The target is a DUF86 domain-containing protein from Actinomycetota: MAAAPGAGVTRVVTPRQFDPDVVQSRLRHMRKLLDDLESFGPVDFEALETDSKLRYAVERILTQLVEVAVGINAHIGATLIGSVQPGYTDSFNLPVEAGALTKEAAERVRPSAGARNVLVHEYLTVDYAKVAIAASRAPEDYGRYIQEIADFLLRREGG

The starting design is a 63-residue minibinder: VKLPKSERRKLFNRLFDIVMEVLSRRRGGGSRRRSRAARFLSAFFSNFDDFDEEDIEAFLKAL

Predicted structure:
């Protein structure tokens, strides 16, 4: 009798279901990161150059904003599109395709994925002027992202 | 106009908290009531950038 032990399979690939609680938790975290970033006041090149504690905090917040957003993008892609985008930059196409994010909002946050790659993988070449620009833009750009994703959740509820 | 972006951020955060509360309650039954609240919030929230502080505060009061 040669019937396979896992008759059919040991593990069936089961489609993940969209879990709005996962998205909500991540949106709350992003909101907190933006609140923290804004609490520092203006962040410019000189502040980042001369205050290493501020610099590390700002860089960490920027990195986390990208990581959390990419996690939301991946969840939407896997559960609503059936697609995976391995690149952080391209992952923002997934919520646009799902109707969760406008192309305009995606284009505003997309450059921060490139900035994250520099902060994580090329940290010896970090340009503090670019970090300051990213920090100045993040509240508006990620605020818009949070707004649109939260509205997507509302629209699914109201449907 | 002197309203800084941080003041609009505070108003946004108040709306966001209400939205998260509405979404969190959808699993406990009463989904019809939450669906109406979600549609009402979505109509305003999706256009948040188009409203000034007075409009936003009036909306919050009406909730």
């Amino acid at each position: 009798m040669a019937a396979a032990p896992g008759a059919g399979v040991t593990r069936v690939v089961t489609p993940r279901q969209f879990d709005p609680d996962v998205v909500q938790s991540r949106l709350r975290h992003m909101r907190k990161l933006l609140d923290d970033l804004e609490s520092f006041g203006p962040v410019d090149f000189e502040a980042l150059e001369t205050d290493s504690k501020l610099r590390y905090a700002v860089e960490r917040i920027l990195t986390q904003l990208v990581e959390v957003a990419v996690g939301i993008n991946a969840h939407i892609g896997a559960t609503l599109i059936g697609s995976v985008q391995p690149g952080y930059t391209d992952s923002f196409n997934l919520p646009v395709e799902a109707g969760a994010l406008t192309k305009e909002a995606a284009e505003r946050v997309r450059p921060s994925a490139g900035a994250r790659n520099v902060l994580v993988h090329e940290y010896l070449t970090v340009d503090y002027a670019k970090v300051a620009i990213a920090a100045s833009r993040a509240p508006e750009d990620y605020g818009r992202y949070i707004q649109e994703i939260a509205d997507f959740l509302l629209r699914r509820e109201g449907g | 106009v002197k309203l800084p972006k941080s003041e609009r951020r505070k108003l946004f955060n108040r709306l966001f908290d209400i939205v998260m509360e509405v979404l969190s309650r959808r699993r406990g039954g009463g989904s019809r009531r939450r669906s109406r609240a979600a549609r009402f919030l979505s109509a305003f929230f999706s256009n948040f950038d188009d409203f000034d502080e007075e409009d936003i505060e009036a909306f919050l009061k009406a909730l």

The site is helical. One stretch of the target offers mostly polar and charged side chains, including Gln24, Arg28, Arg31, Asp35 and Glu38. Another sets nonpolar Ile146, Ala150, Leu153 and Leu154 among Gln147, Asp151 and Glu157. The binder's first helix reaches both stretches, and its second lies along the target from Gln147 to Gly158.

All structures and binding outcomes here are predictions, with no experimental measurements behind them. Each step makes mutations in the best binder so far, called the parent, and compares the variant with it.

## Step 1: positions 26 and 45

Arginine 26 to lysine with phenylalanine 45 to methionine, against the parent: a large predicted binding advantage to the parent. Arg26, on the first helix, forms a salt bridge with the target's Glu157. Phe45, on the second, covers the target's Gln147, Ala150, Asp151 and Leu154. The variant cannot be placed reliably, so its contacts offer no explanation.

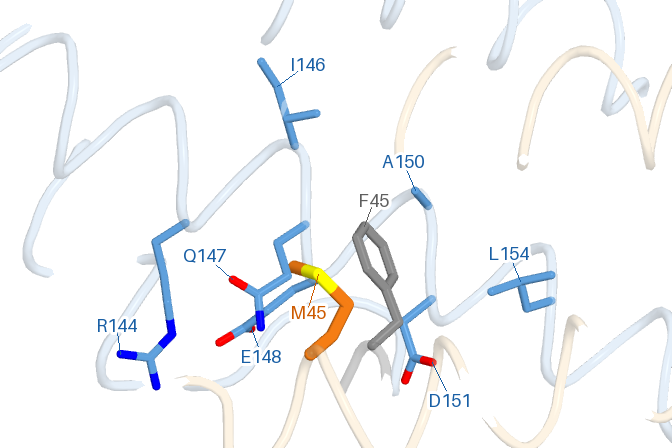
Phenylalanine 45 to methionine, laid onto the parent's pose near target Gln147, Asp151 and Leu154, with the old side chain gray, the new one orange and target residues blue. Dashes in these pictures mark polar contacts in a single prediction; the text goes by what most predictions agree on, which may be fewer bonds.

## Step 2: positions 17 and 19

Aspartate 17 to glutamine with valine 19 to isoleucine is predicted to be strongly affinity-reducing. In the parent's first helix, Asp17 pairs with the target's Arg31 and Val19 rests against its Leu154. Losing the charge or crowding the leucine could be responsible, but the variant's position is too uncertain to tell.

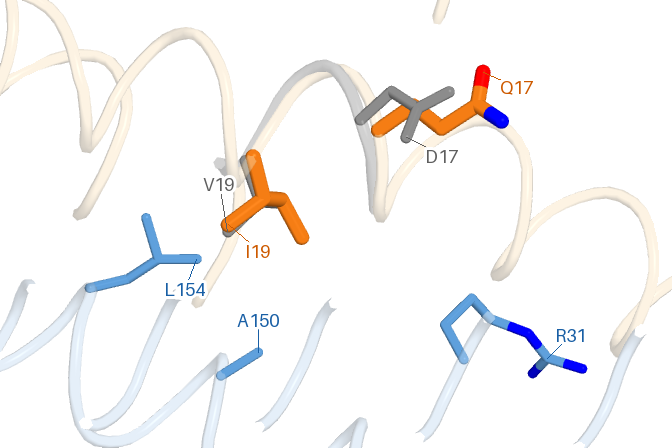
Aspartate 17 to glutamine and valine 19 to isoleucine, with target Arg31, Ala150 and Leu154.

## Step 3: positions 21, 45 and 49

With glutamate 21 to aspartate, phenylalanine 45 to methionine and aspartate 49 to asparagine, predicted affinity climbs sharply. Met45 keeps the backbone hydrogen bond to the target's Gln147 and lies against Gln147 and Asp151, covering less than phenylalanine did. Nearby, Asp49 only grazed the target, whereas Asn49 hydrogen-bonds to Gln147. Position 21 has no lasting contact either way.

Removing a negative charge near the target's Asp151 may help, though no mutation is isolated. Methionine 45 is evidently acceptable in this company, despite step 1. This variant becomes the parent.

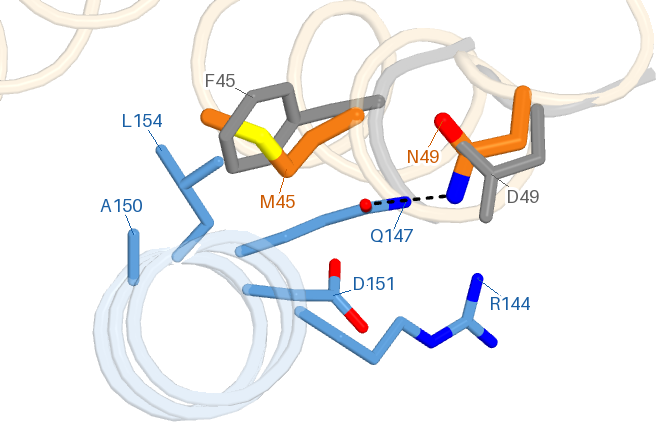
Phenylalanine 45 to methionine and aspartate 49 to asparagine, with target Arg144, Gln147, Asp151 and Leu154.

## Step 4: positions 35 and 55

Serine 35 to lysine with aspartate 55 to glutamate, against the parent: the variant has the predicted advantage. On the second helix, Lys35 gives up serine's hydrogen bond to the backbone of target Glu157 and stays against Gly158. Position 55, on the third helix, remains off the interface. These contacts do not explain the gain. Both mutations carry forward.

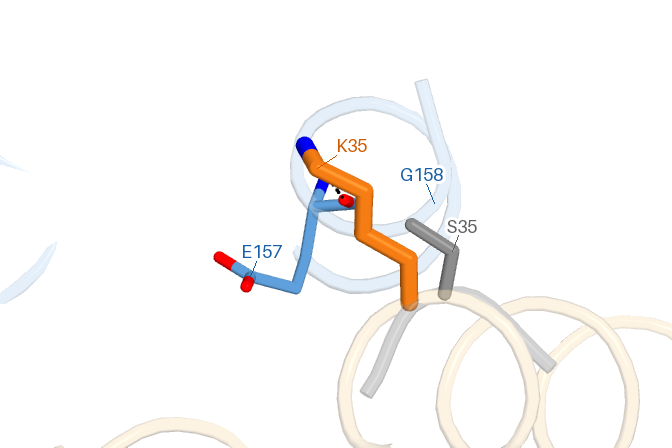
Serine 35 to lysine, with target Glu157 and Gly158.

## Step 5: positions 16 and 23

Phenylalanine 16 to valine with leucine 23 to phenylalanine is expected to reduce affinity greatly. Both sit on the first helix and span the two stretches of the site. Phe16 meets the target's Leu27, Arg28, Arg31 and Ile146, and Leu23 meets its Gln24, Leu153, Leu154 and Glu157. No dependable complex emerges. Shrinking one side chain may leave a cavity, while enlarging the other may cause crowding.

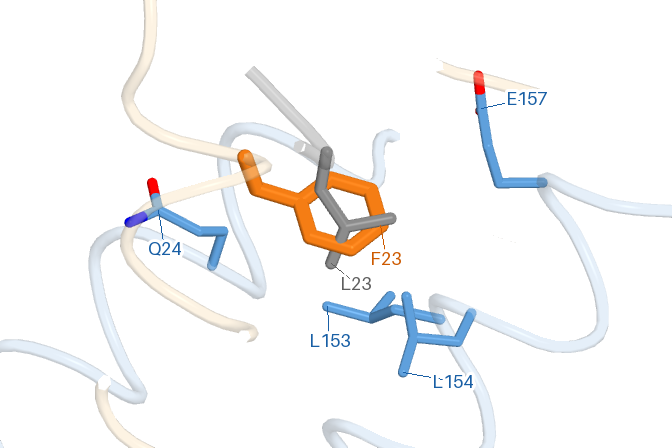
Leucine 23 to phenylalanine, with target Gln24, Leu153, Leu154 and Glu157.

## Step 6: positions 19 and 34

With valine 19 to serine and arginine 34 to valine, predicted affinity rises. Ser19 still touches the target's Leu154. Val34, on the second helix, stays against the target's Glu157 without arginine's salt bridge. Elsewhere, the binder's Phe16 reaches target Ala150 and its Met45 reaches target Leu154, while its Asn49 loses the bond to Gln147. Smaller side chains may let the helices settle closer, outweighing the lost polar contacts. This is the new parent.

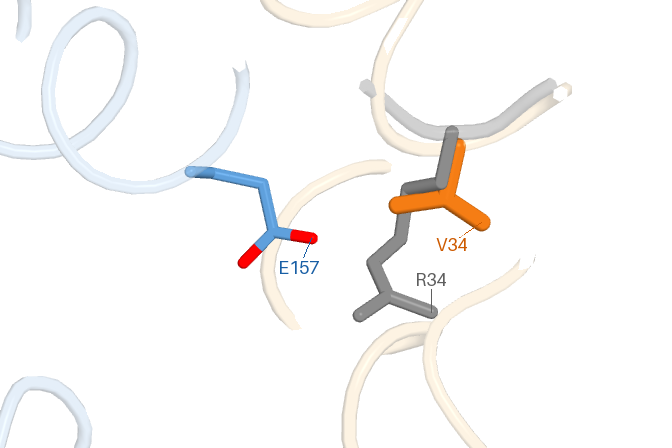
Arginine 34 to valine, with target Glu157.

## Step 7: positions 24 and 52

Serine 24 to glutamate with aspartate 52 to threonine, against the parent: a tie in predicted binding. The first helix's Ser24 hydrogen-bonds to the target's Gln24 and Arg28. Glutamate trades those bonds for a salt bridge with Arg28, apparently an even exchange. Position 52 lies in a loop off the interface. The parent stays.

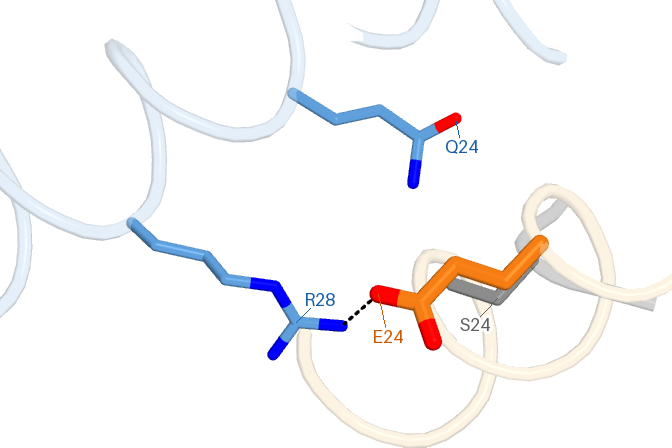
Serine 24 to glutamate, with target Gln24 and Arg28.

## Step 8: positions 17 and 24

Aspartate 17 to glycine with serine 24 to threonine is predicted to weaken binding markedly. Gly17 loses the salt bridge to the target's Arg31, and glycine also tends to destabilize helices. Thr24 bonds to the target's Gln24 but no longer to Arg28, and the binder's Leu23 comes away from Gln24. Both variants lacking Asp17 fare badly, which suggests its charge matters, though each carries another mutation.

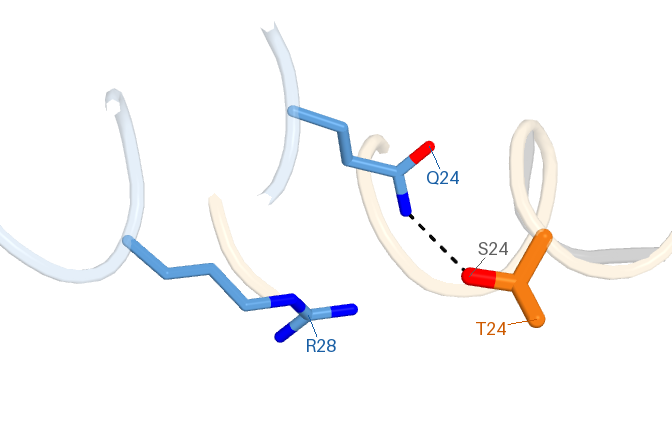
Serine 24 to threonine, with target Gln24 and Arg28.

## Step 9: positions 9 and 26

With arginine 9 to lysine and arginine 26 to lysine, modelled affinity slips. Early in the first helix, Lys9 keeps the salt bridge to the target's Glu38 and adds one to Asp35. In this parent, Arg26 touches the target's Pro20 and Glu157, pairs with its Asp21 and hydrogen-bonds to its Gln24. Lys26 merely brushes Glu157. Arginine's broad tip can engage more partners than lysine's, but either mutation could carry the cost.

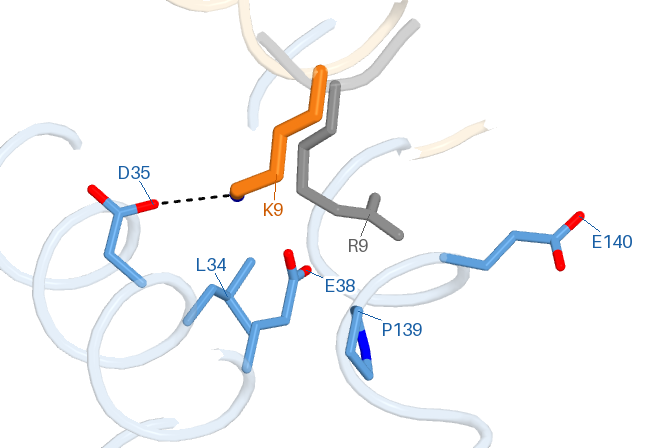
Arginine 9 to lysine, with target Asp35 and Glu38.

## Step 10: positions 13 and 45

Asparagine 13 to glutamate with methionine 45 to alanine, against the parent: predicted binding heavily favors the parent. Asn13, on the first helix, hydrogen-bonds to the target's Arg31 and Asp35. Glutamate might be repelled by that aspartate, and alanine is probably too short to cover the target's Gln147, Asp151 and Leu154 as Met45 does. The model finds no trustworthy arrangement in which to check either idea.

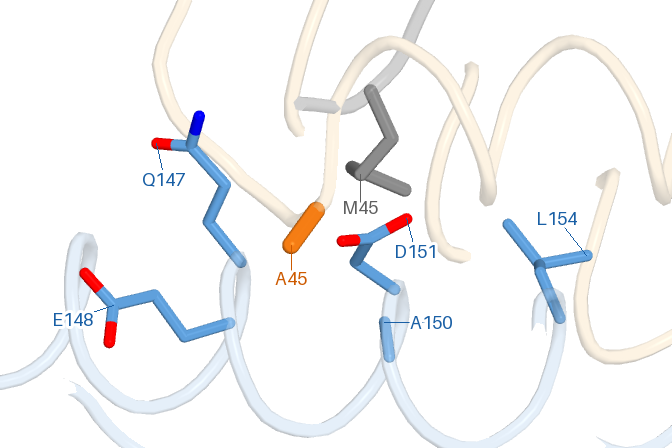
Methionine 45 to alanine, laid onto the parent's pose near target Gln147, Asp151 and Leu154.

## Step 11: positions 9, 14 and 26

Changing arginine 9 to lysine, arginine 14 to lysine and arginine 26 to lysine is predicted to be affinity-reducing. Lys9 still pairs with the target's Glu38, and position 14 stays off the interface. Lys26 retains contact only with the target's Glu157, and the binder's Asn13 loses its bond to target Asp35. As in step 9, preserving charge does not preserve every interaction.

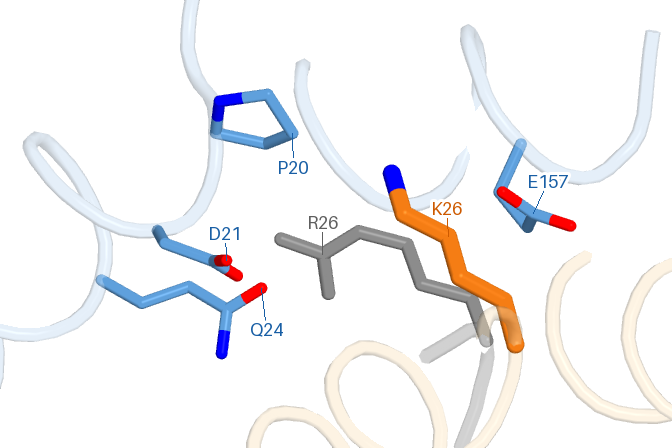
Arginine 26 to lysine, with target Pro20, Asp21, Gln24 and Glu157.

## Step 12: positions 7 and 24

With glutamate 7 to aspartate and serine 24 to glutamate, predicted affinity is preserved. Position 7 does not engage the target. Glu24 again replaces serine's hydrogen bonds with a salt bridge to target Arg28, supporting the idea that either way of meeting this arginine serves. The parent is retained.

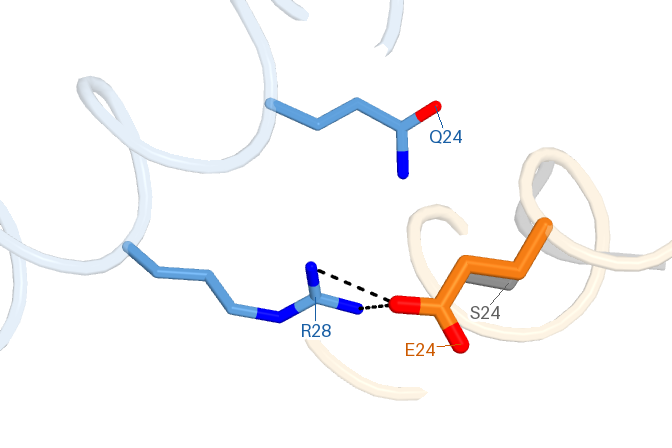
Serine 24 to glutamate, with target Gln24 and Arg28.

## Step 13: positions 26, 32 and 37

Arginine 26 to lysine, arginine 32 to glutamate and alanine 37 to glutamine, against the parent: predicted binding is about even. Lys26 makes no persistent contact, and neither do positions 32 and 37 on the second helix. The binder's Arg9 gains contact with target Leu34, and its Asn49 bonds to target Gln147 again. These gains may compensate, or Arg26 may matter less than its contacts suggest. The parent stays.

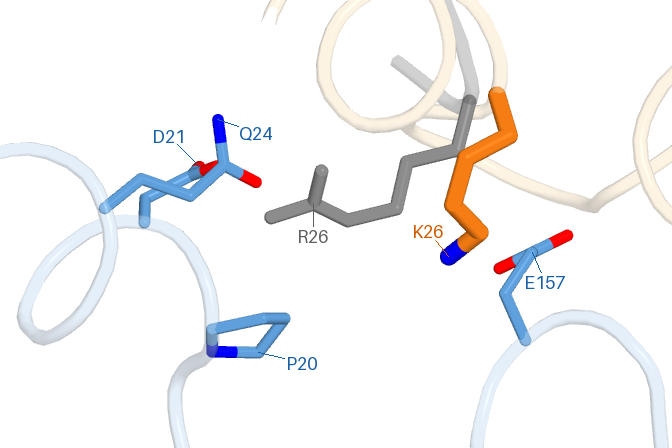
Arginine 26 to lysine, with target Pro20, Asp21, Gln24 and Glu157.

## Step 14: positions 39 and 41

Arginine 39 to alanine with leucine 41 to tyrosine, both on the second helix, is predicted to be strongly affinity-reducing. Ala39 loses arginine's hydrogen bond to the backbone of target Gly158. Leu41 touched only the target's Leu154, whereas Tyr41 also reaches Gln147, Ala150 and Asp151 and bonds to the Gln147 backbone.

Despite this and some gains elsewhere, the binder's Arg9, Phe12 and Asn13 loosen their hold on target Glu38, Ile146 and Asp35, respectively. The bulky ring may shift the first helix, so added local contact need not improve the whole interface.

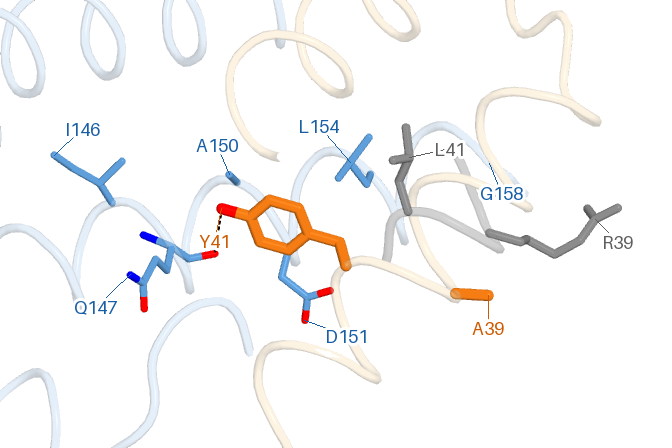
Arginine 39 to alanine and leucine 41 to tyrosine, with target Gln147, Leu154 and Gly158.

## Step 15: positions 26 and 32

With arginine 26 to lysine and arginine 32 to glutamate, expected affinity holds steady. Lys26 keeps only the salt bridge to target Asp21, and Glu32 stays off the interface. Lysine 26 is tolerated here, so the losses in steps 9 and 11 may owe more to lysine 9, unless Glu32 is compensating. The parent is unchanged.

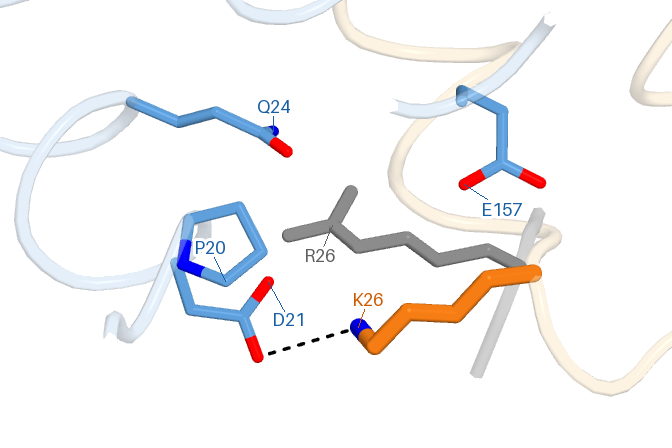
Arginine 26 to lysine, with target Pro20, Asp21, Gln24 and Glu157.

## Step 16: positions 14 and 20

Arginine 14 to lysine with methionine 20 to leucine, against the parent: a wide predicted advantage to the parent. The first helix's Met20 lies along the target's Gln24 and Arg28. Leu20 keeps the backbone bond to Gln24 but nestles only against Arg28. The binder's Asp21 gains a salt bridge to that arginine, while its Phe16 loses touch with it, and the hold on target Asp35 and Glu38 weakens. Since position 14 is off the interface, branched leucine fitting worse than flexible methionine is the likelier cause.

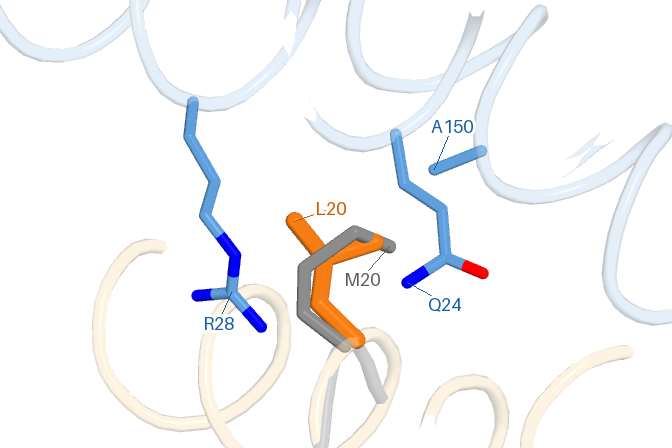
Methionine 20 to leucine, with target Gln24, Arg28 and Ala150.

## Step 17: positions 16 and 27

Phenylalanine 16 to tyrosine with arginine 27 to serine is predicted to reduce affinity severely. Position 27 has no stable contact in this parent or the variant. Tyr16 hydrogen-bonds to the backbone of target Arg28 but loses phenylalanine's packing against Leu27 and Arg28. The binder's Phe12, Asn13 and Met20 also lose contacts. Accommodating the hydroxyl probably displaces the ring and its neighbors.

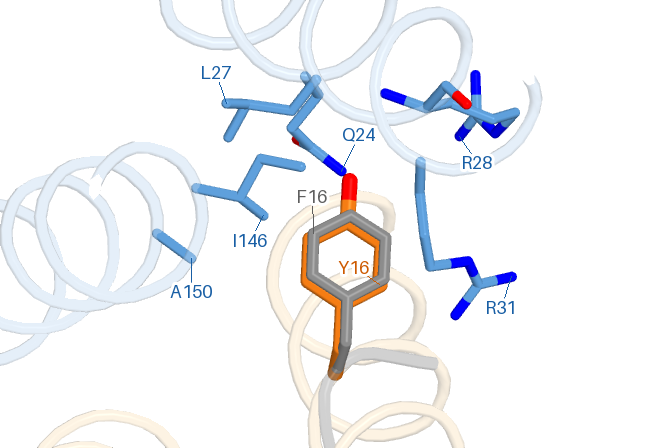
Phenylalanine 16 to tyrosine, with target Leu27, Arg28, Arg31, Ile146 and Ala150.

## Step 18: positions 13, 16 and 46

With asparagine 13 to histidine, phenylalanine 16 to leucine and serine 46 to threonine, predicted affinity falls steeply. Ser46 only skims the target's Asp151, but Asn13 bonds to its Arg31 and Asp35, and Phe16 fills the space between its Leu27 and Ile146. Histidine may miss those bonds and leucine may underfill that space, although the variant has no reliable placement to show it.

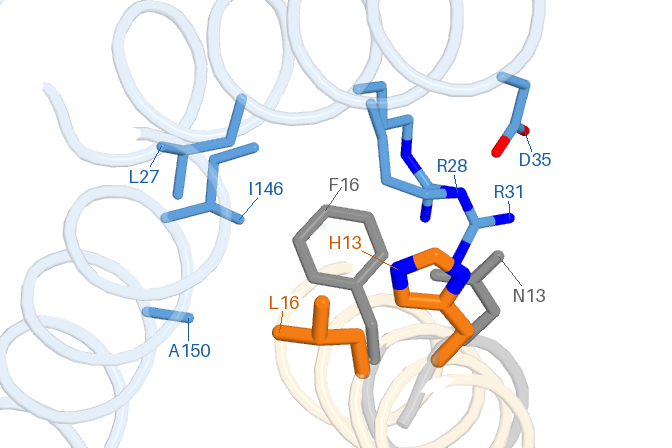
Asparagine 13 to histidine and phenylalanine 16 to leucine, with target Leu27, Arg31, Asp35 and Ile146.

## What the predictions favor

The best design comes from step 6: VKLPKSERRKLFNRLFDISMDVLSRRRGGGSRRVKRAARFLSAFMSNFNDFDEEEIEAFLKAL

It carries Ser19, Asp21, Val34, Lys35, Met45, Asn49 and Glu55. Its interface is modelled with confidence, and it is predicted to bind far better than the start.

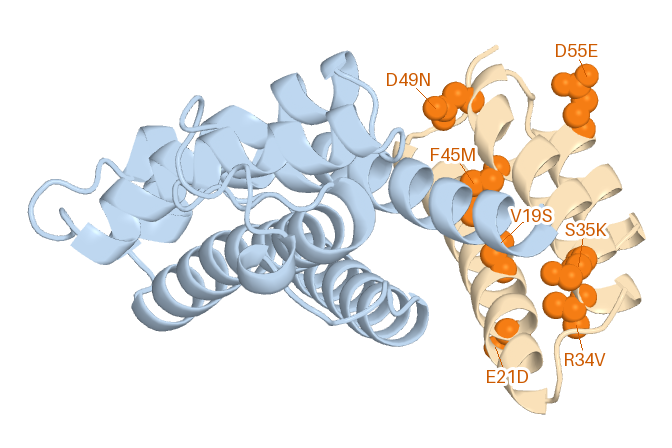
The final complex, with the target pale blue, the binder pale orange and side chains that differ from the start as orange spheres.

The predictions favor a closely fitted nonpolar center, though every inference rests on mutations made in combination. Binder position 16 suits phenylalanine, spanning the target's Leu27, Ile146 and Ala150, and position 20 suits methionine along the target's Gln24 and Arg28. The binder's Phe12 covers target Ile146, while its Leu23, Leu41 and Met45 gather around target Leu154. Small side chains serve at binder positions 19 and 34.

Around that center, they favor matched polar partners: binder Arg9 for target Glu38, Asn13 for target Arg31 and Asp35, Asp17 for target Arg31, and Arg39 for the target's Gly158 backbone. Binder position 24 accepts serine or glutamate facing target Arg28, and position 26 can accept lysine in some settings.

The changes to avoid on the binder are replacing Phe16, putting leucine at 20, adding aromatic bulk at 23 or 41, cutting position 45 down to alanine, and giving up Asn13 or Asp17. Each appears only in variants predicted to bind much more weakly.